# Fitting a minibinder to a helical patch on a SiaC family protein

The chemical problem at this site is that greasy and charged side chains sit side by side. A binder has to cover a hydrophobic patch while accommodating basic residues on one flank and acidic ones on the other. The target is a SiaC family regulatory phosphoprotein domain-containing protein from unclassified Bacteroidota, possibly just one domain of it.

Target sequence: MENFEIIAKPGSHFKPSVKLVADTGECEIDGESYIEETAQFYQPIYDWLVEYMKTKKPLLFNFKLSYVNTSSSKHILFILRLLKQYSEDGNNVITNWFIEKGDMDTVEDVEDYMIITGLKIKIIKV

Starting 66-residue binder: NIIERLAEALRNARSAEEFRELLEYVLAIIDEAARDGDDDDDDFIDELVSLILQVARRLRELRRNQ

Here is the predicted structure of the unmutated complex.
């Protein structure tokens, strides 16, 4: 399977950058999600993860999202539930969320995501 | 309809156990709707996601006060 990458345009404030690496299972989403057409943006990421998970290889997902609009939250939750299911199936999953010091809104959002999904997410304050 | 019944259950819930039961129930409905696998259910799933985020917030607030 191939890598998947979205490089946010310089000066774009609406779409995060995405990097999904097939050889290592190292995944990253970085920036802010103000996307209007959220399903079109997130569906390829979801599809990539489903294909990767057939390999049963270790998965590291680094979330570097500082803002997620309401429509994006649905897709983030679906991704997190995929990660939780993969972990419950006995696979190695590490999920980190990098949060700027003082950003309590994002901390609360991630705590709510952990409550909903049961996924262990390591909050890394930067 | 089911959204209205879930919203009523959320308003009436008082304990962490009641909120956890509601959370599991809403998750099951989300999973069933998502299993159909297309965008036709998108508004319904959006409403369910809005509800489950509210349930999670209530659980977090209860834990913080204890």
């Amino acid at each position: 399977m191939e890598n998947f990458e979205i490089i946010a345009k310089p000066g774009s404030h609406f779409k995060p950058s995405v990097k999904l690496v097939a050889d290592t299972g190292e995944c990253e989403i970085d920036g802010e999600s103000y996307i209007e057409e959220t399903a079109q943006f997130y569906q390829p990421i979801y599809d990539w993860l489903v294909e990767y998970m057939k390999t049963k290889k270790p998965l590291l997902f680094n979330f570097k999202l500082s803002y997620v609009n309401t429509s994006s939250s649905k897709h983030i939750l679906f991704i997190l539930r995929l990660l939780k299911q993969y972990s419950e199936d006995g696979n190695n999953v590490i999920t980190n969320w990098f949060i700027e010091k003082g950003d309590m809104d994002t901390v609360e959002d991630v705590e709510d995501y952990m409550i909903i999904t049961g996924l262990k997410i390591k909050i890394i304050k930067v | 309809n089911i959204i209205e019944r879930l919203a009523e259950a959320l308003r009436n819930a008082r304990s962490a156990e009641e909120f956890r039961e509601l959370l599991e129930y809403v998750l099951a409905i989300i999973d069933e709707a998502a299993r159909d696998g297309d965008d036709d259910d998108d508004d319904f799933i959006d409403e369910l996601v809005s509800l489950i985020l509210q349930v999670a917030r209530r659980l977090r607030e209860l834990r913080r006060n204890q």

The structures and effects on binding here are a prediction model's educated guesses, not measurements. Each step is compared with the baseline, the best design so far. Changed residues always belong to the binder, and the partners they contact belong to the target.

## The hydrophobic patch and its charged rim

Step 1 changes D to L at position 42, V to F at 49, I to F at 52 and A to G at 56. D42 pairs with K74, V49 rests against K74, I52 meets I116, and A56 nestles among D112, I115 and I116. Predicted affinity falls sharply. The model cannot place this binder reliably, perhaps because two rings crowd the interface while glycine loosens helix 3.

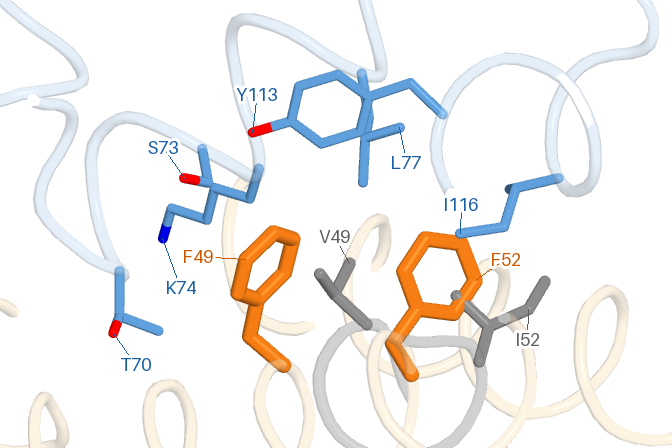
V to F at 49 and I to F at 52 near target K74, L77 and I116, with old side chains gray, new ones orange and target residues blue. Each close-up shows one of several predicted models, with close polar atoms joined by dashes; a bond that most other predictions lack is treated as absent in the text.

Step 2 tries L to I at position 23, D to A at 31, R to Y at 60 and R to P at 63. L23 covers I115 and I116, D31 pairs with R81, R60 pairs with E108 and D112, and R63 grazes I115. Predicted binding is much weaker, with no dependable placement. Removing salt bridges on both flanks and putting proline in a helix are plausible causes.

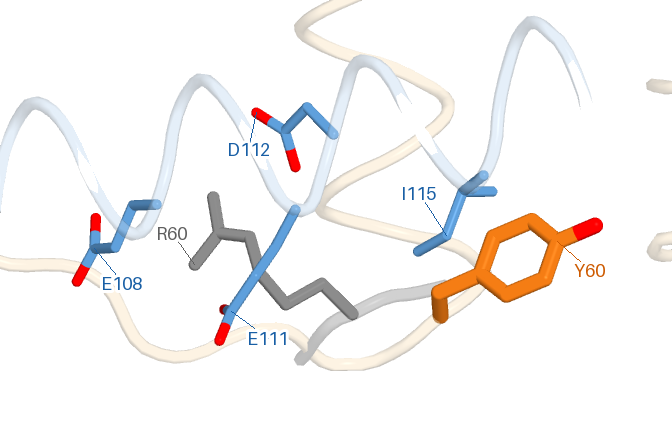
R to Y at 60 near target E108, E111, D112 and I115.

Step 3 makes D to N at position 42, I to V at 52, L to K at 53 and A to M at 56. Besides the contacts already described, L53 lies against L77 and I116. The set is predicted to be very harmful. The binding mode becomes uncertain, possibly because lysine brings charge into the greasy center.

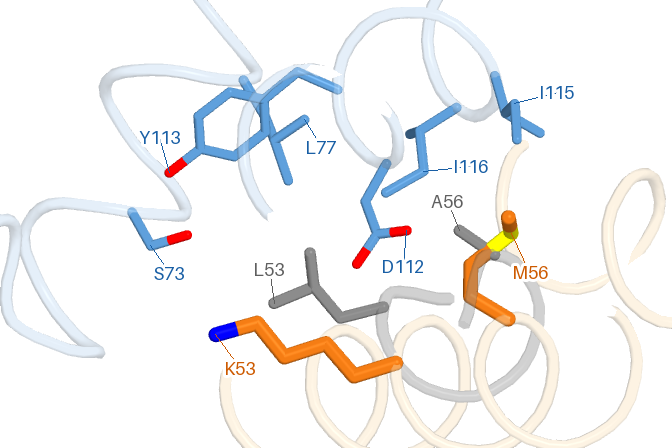
A to M at 56 and L to K at 53 near target L77, D112 and I116.

Step 4 changes L to H at position 23, D to Y at 31, V to N at 49 and R to M at 60, replacing two nonpolar contacts and the partners of R81, E108 and D112. Predicted affinity drops steeply. The binder shifts: H23 hydrogen-bonds to the I116 backbone, N49 to S73, Y31 lies across L77, F78 and R81, and M60 meets I115. These gains apparently cannot offset the lost salt bridges, including binder D46's with K74.

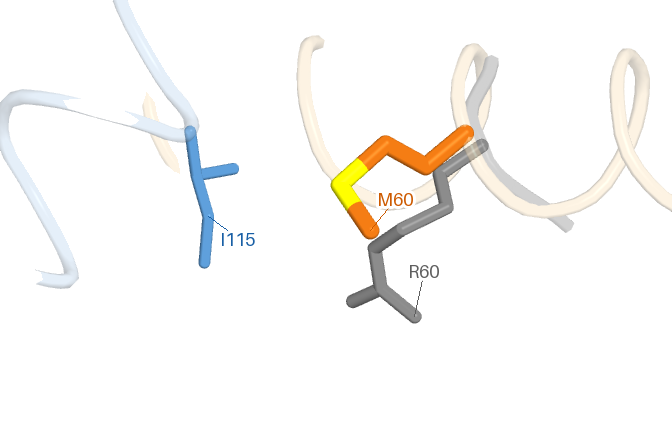
R to M at 60 beside target I115, with the old binder laid onto the new pose.

Step 5 brings L to V at position 23, I to M at 30, D to S at 42 and R to W at 60. The originals contact I115 and I116, F78, K74 and the acidic flank, respectively. Predicted binding is far weaker. No trustworthy complex emerges, though tryptophan's inability to form arginine's salt bridges may contribute.

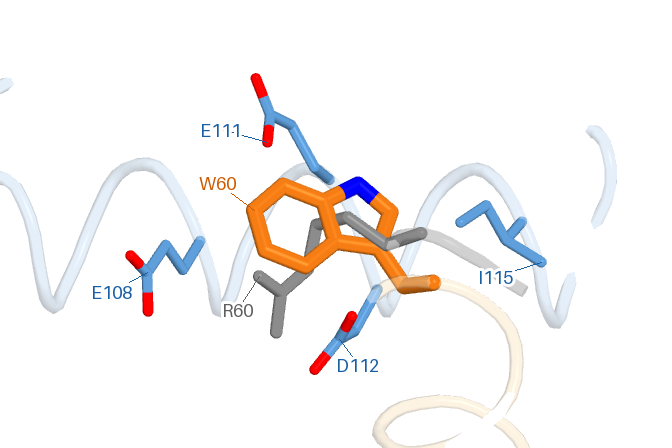
R to W at 60 near target E108, E111, D112 and I115.

Step 6 changes D to E at position 42, L to R at 53, L to Y at 59 and R to E at 60. L59 touches I115, while the others serve K74, the greasy center and the acidic flank. Predicted affinity falls a long way. In a shifted pose, R53 leaves L77 and I116 to pair with D109 and D112. Y59 keeps I115, but E42 only brushes S71 and E60 only brushes I115. The new ion pairs seem a poor trade for central packing and the original bridges.

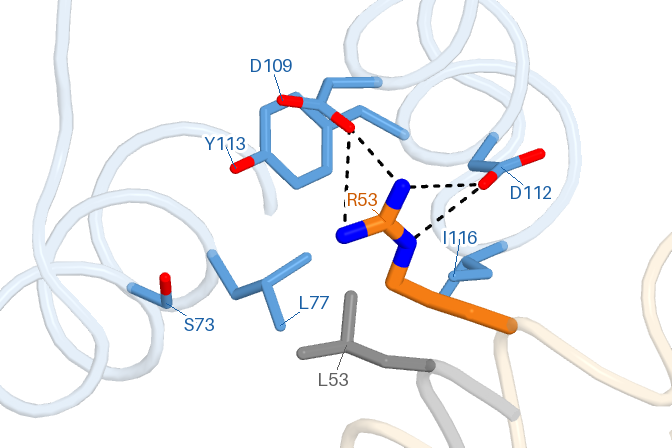
L to R at 53 near target L77, D109, D112 and I116.

Step 7 tries L to V at position 27, D to K at 31, D to T at 46 and R to H at 63. L27 spans R81 and I116, the aspartates pair with R81 and K74, and R63 skims I115. This is predicted to be strongly harmful. V27 and T46 hardly reach the target, H63 loses contact, and K31 sits near the like-charged R81. The basic flank probably needs acidic partners.

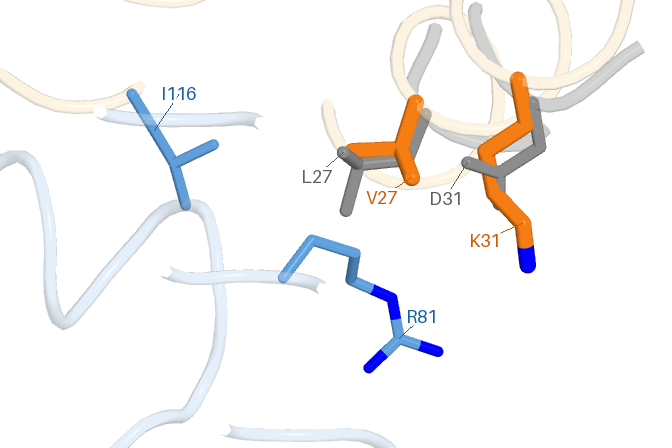
L to V at 27 and D to K at 31 near target R81 and I116.

Step 8 makes L to Y at position 23, D to Q at 46, L to A at 53 and R to K at 63. The leucines cover L77, I115 and I116, D46 pairs with K74, and R63 is marginal. Predicted binding weakens greatly. The placement is unreliable; alanine may leave a central gap, and glutamine lacks the charge to pair with K74.

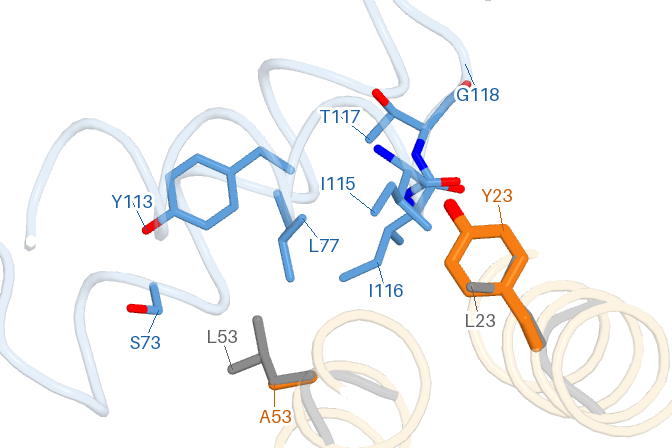
L to A at 53 and L to Y at 23 near target L77, I115 and I116, with the variant laid onto the earlier pose.

Step 9 changes L to A at position 27, D to E at 42, L to I at 53 and A to G at 56. All three nonpolar originals touch I116, and D42 pairs with K74. Predicted affinity is far lower. The binder moves, with I53 now against T70, S73 and L77, while A27 keeps only I116 and E42 and G56 lose contact. Thinner coverage of I116 is a likely cost.

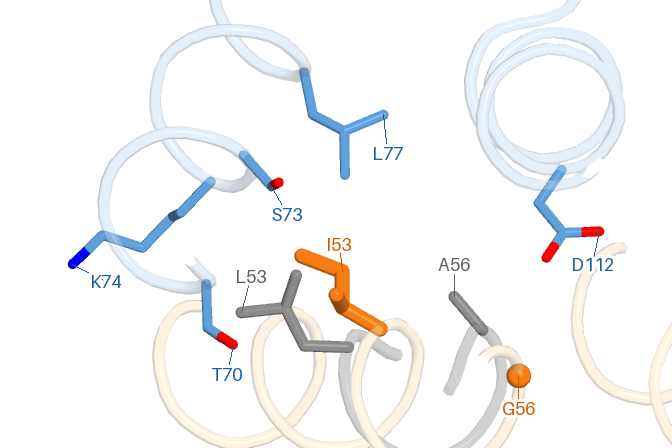
L to I at 53 and A to G at 56 near target T70, S73, L77 and D112, with the old binder laid onto the new pose.

Step 10 tries I to L at position 30, D to P at 39, E to A at 47 and L to F at 53. I30 touches F78, L53 touches L77 and I116, and the other two have no lasting partners. Predicted affinity rises, and all four changes enter the baseline. L30 keeps F78, P39 and A47 stay clear of the target, and F53 adds S73 and Y113 to leucine's contacts. A ring filling the hollow more completely is the likeliest explanation, although its contribution is not isolated.

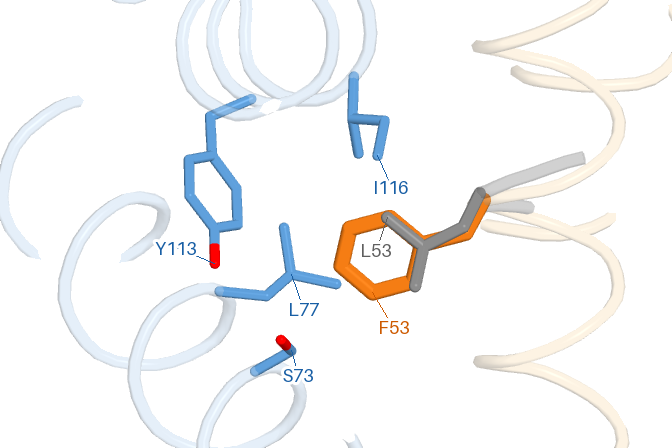
L to F at 53 among target S73, L77, Y113 and I116.

## The periphery and outer faces

Step 11 changes E to A at position 8, E to Q at 18, A to K at 34 and D to R at 36. None of the originals steadily contacts the target. Predicted binding is stronger, so these four are carried forward too. Only K34 reaches the target, lying against F78. Binder V49 also gains F78, while binder L23 lets go of I116. Better coverage of F78 may help, as might the binder's reduced negative charge.

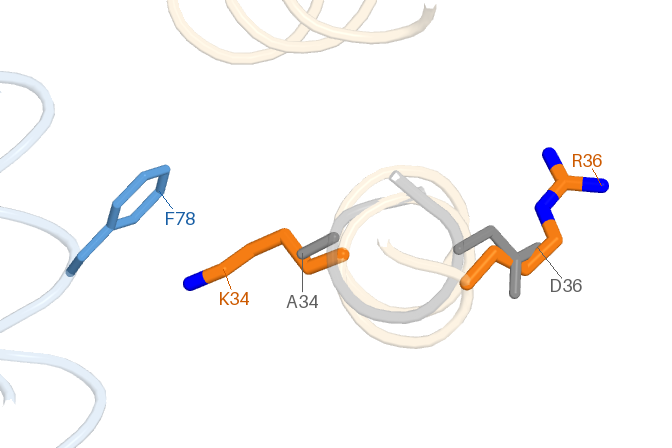
A to K at 34 and D to R at 36, with target F78.

Step 12 makes L to R at position 10, D to G at 40, L to I at 51 and R to D at 64. Only R64 has a partner, E108. The set is predicted to be harmless but no improvement, so the baseline stands. None of the new residues contacts the target. Binder R63 picks up E111, perhaps compensating for the lost bridge.

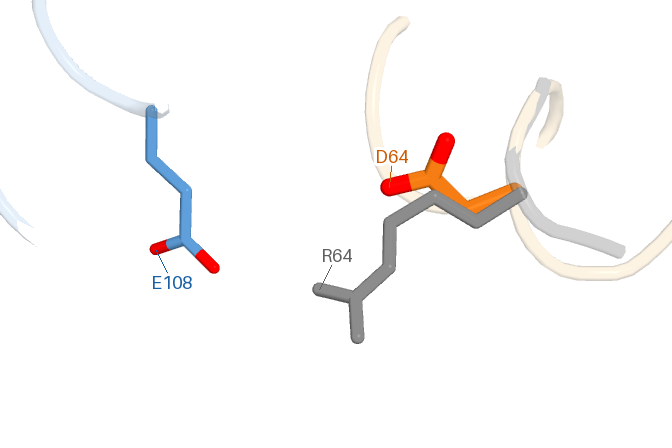
R to D at 64 near target E108.

## The central hollow and acidic flank

Step 13 tries L to D at position 23, F to Y at 53, A to M at 56 and L to D at 59. Both leucines cover I115, F53 fills the hollow, and A56 sits against D112, I115 and I116. Predicted affinity falls heavily. The aspartates only skim I115, Y53 retains just I116, and M56 loses I115. Carboxylates presumably make poor cover for an isoleucine.

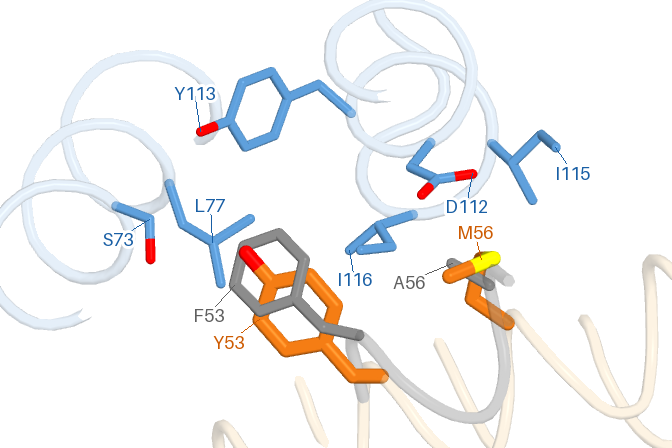
F to Y at 53 and A to M at 56 near target L77, Y113, I115 and I116.

Step 14 changes D to E at position 46, F to Y at 53, R to K at 60 and R to Y at 63. The originals engage K74, the hollow, the acidic flank and I115, respectively. These mostly conservative changes are predicted to be very harmful. E46 keeps K74, Y53 trades S73 for D112, K60 pairs with E111 and D112 but misses E108, and Y63 loses contact. The contacts do not clearly explain so large a loss, though tyrosine's hydroxyl may fit the hollow poorly.

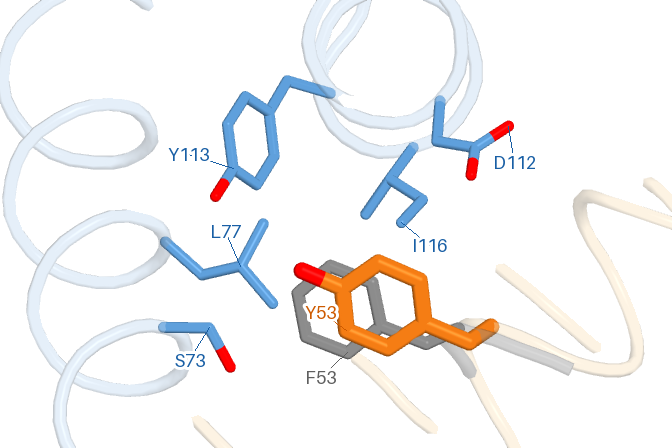
F to Y at 53 among target S73, L77, D112, Y113 and I116.

Step 15 brings I to M at position 45, D to T at 46, A to R at 56 and R to E at 60. I45 now just grazes F78, D46 pairs with K74, A56 fits close to I115 and I116, and R60 pairs with E108 and D112. Predicted binding is much weaker. The model finds no convincing arrangement, plausibly because arginine crowds a small space and glutamate faces other acids.

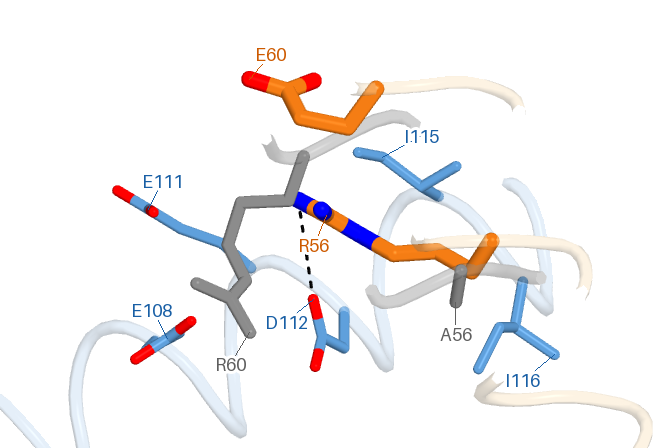
A to R at 56 and R to E at 60 near target E108, E111, D112, I115 and I116.

## The F78 edge

Step 16 changes E to A at position 21, Y to R at 25, K to V at 34 and R to M at 58. Only K34 touches the target, at F78. Predicted affinity is essentially unchanged, and the baseline stays. V34 only brushes F78, binder V49 loses it, and the other three remain out of contact. This suggests that the extra F78 coverage is dispensable and may not explain step 11.

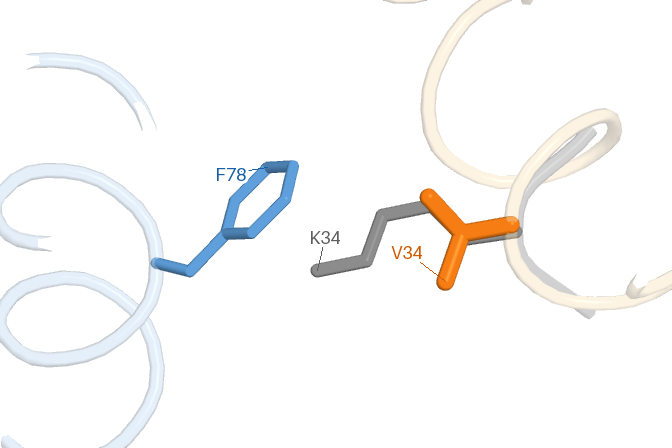
K to V at 34 beside target F78.

## What this target asks of a binder

The best design is the one from step 11, which also carries the changes from step 10. Its interface is modelled with confidence, and its predicted binding is stronger than the start's.

Final sequence: NIIERLAAALRNARSAEQFRELLEYVLAILDEAKRRGDPDDDDFIDALVSLIFQVARRLRELRRNQ

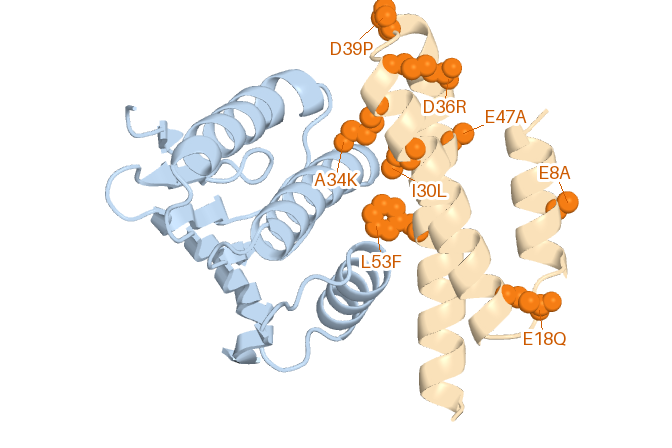
The final complex, with the target pale blue, the binder pale orange and side chains that differ from the start as orange spheres.

Because the changes come in groups, advice on single positions is inference. The predictions favor a nonpolar center, with binder F53 among target S73, L77, Y113 and I116, and a small alanine at 56. Around these, binder L23, L27, I52 and L59 cover target I115 and I116, while binder L30 and V49 cover target F78 and K74.

On the flanks, they favor aspartates at binder 31 and 46 opposite target R81 and K74, and arginine at binder 60 opposite target E108 and D112. Binder positions 34 and 64 appear more forgiving.

The predictions argue against charged, smaller or hydroxyl-bearing residues at 53, glycine or long side chains at 56, acids against target I115, and removing or reversing the charges at 31, 46 and 60.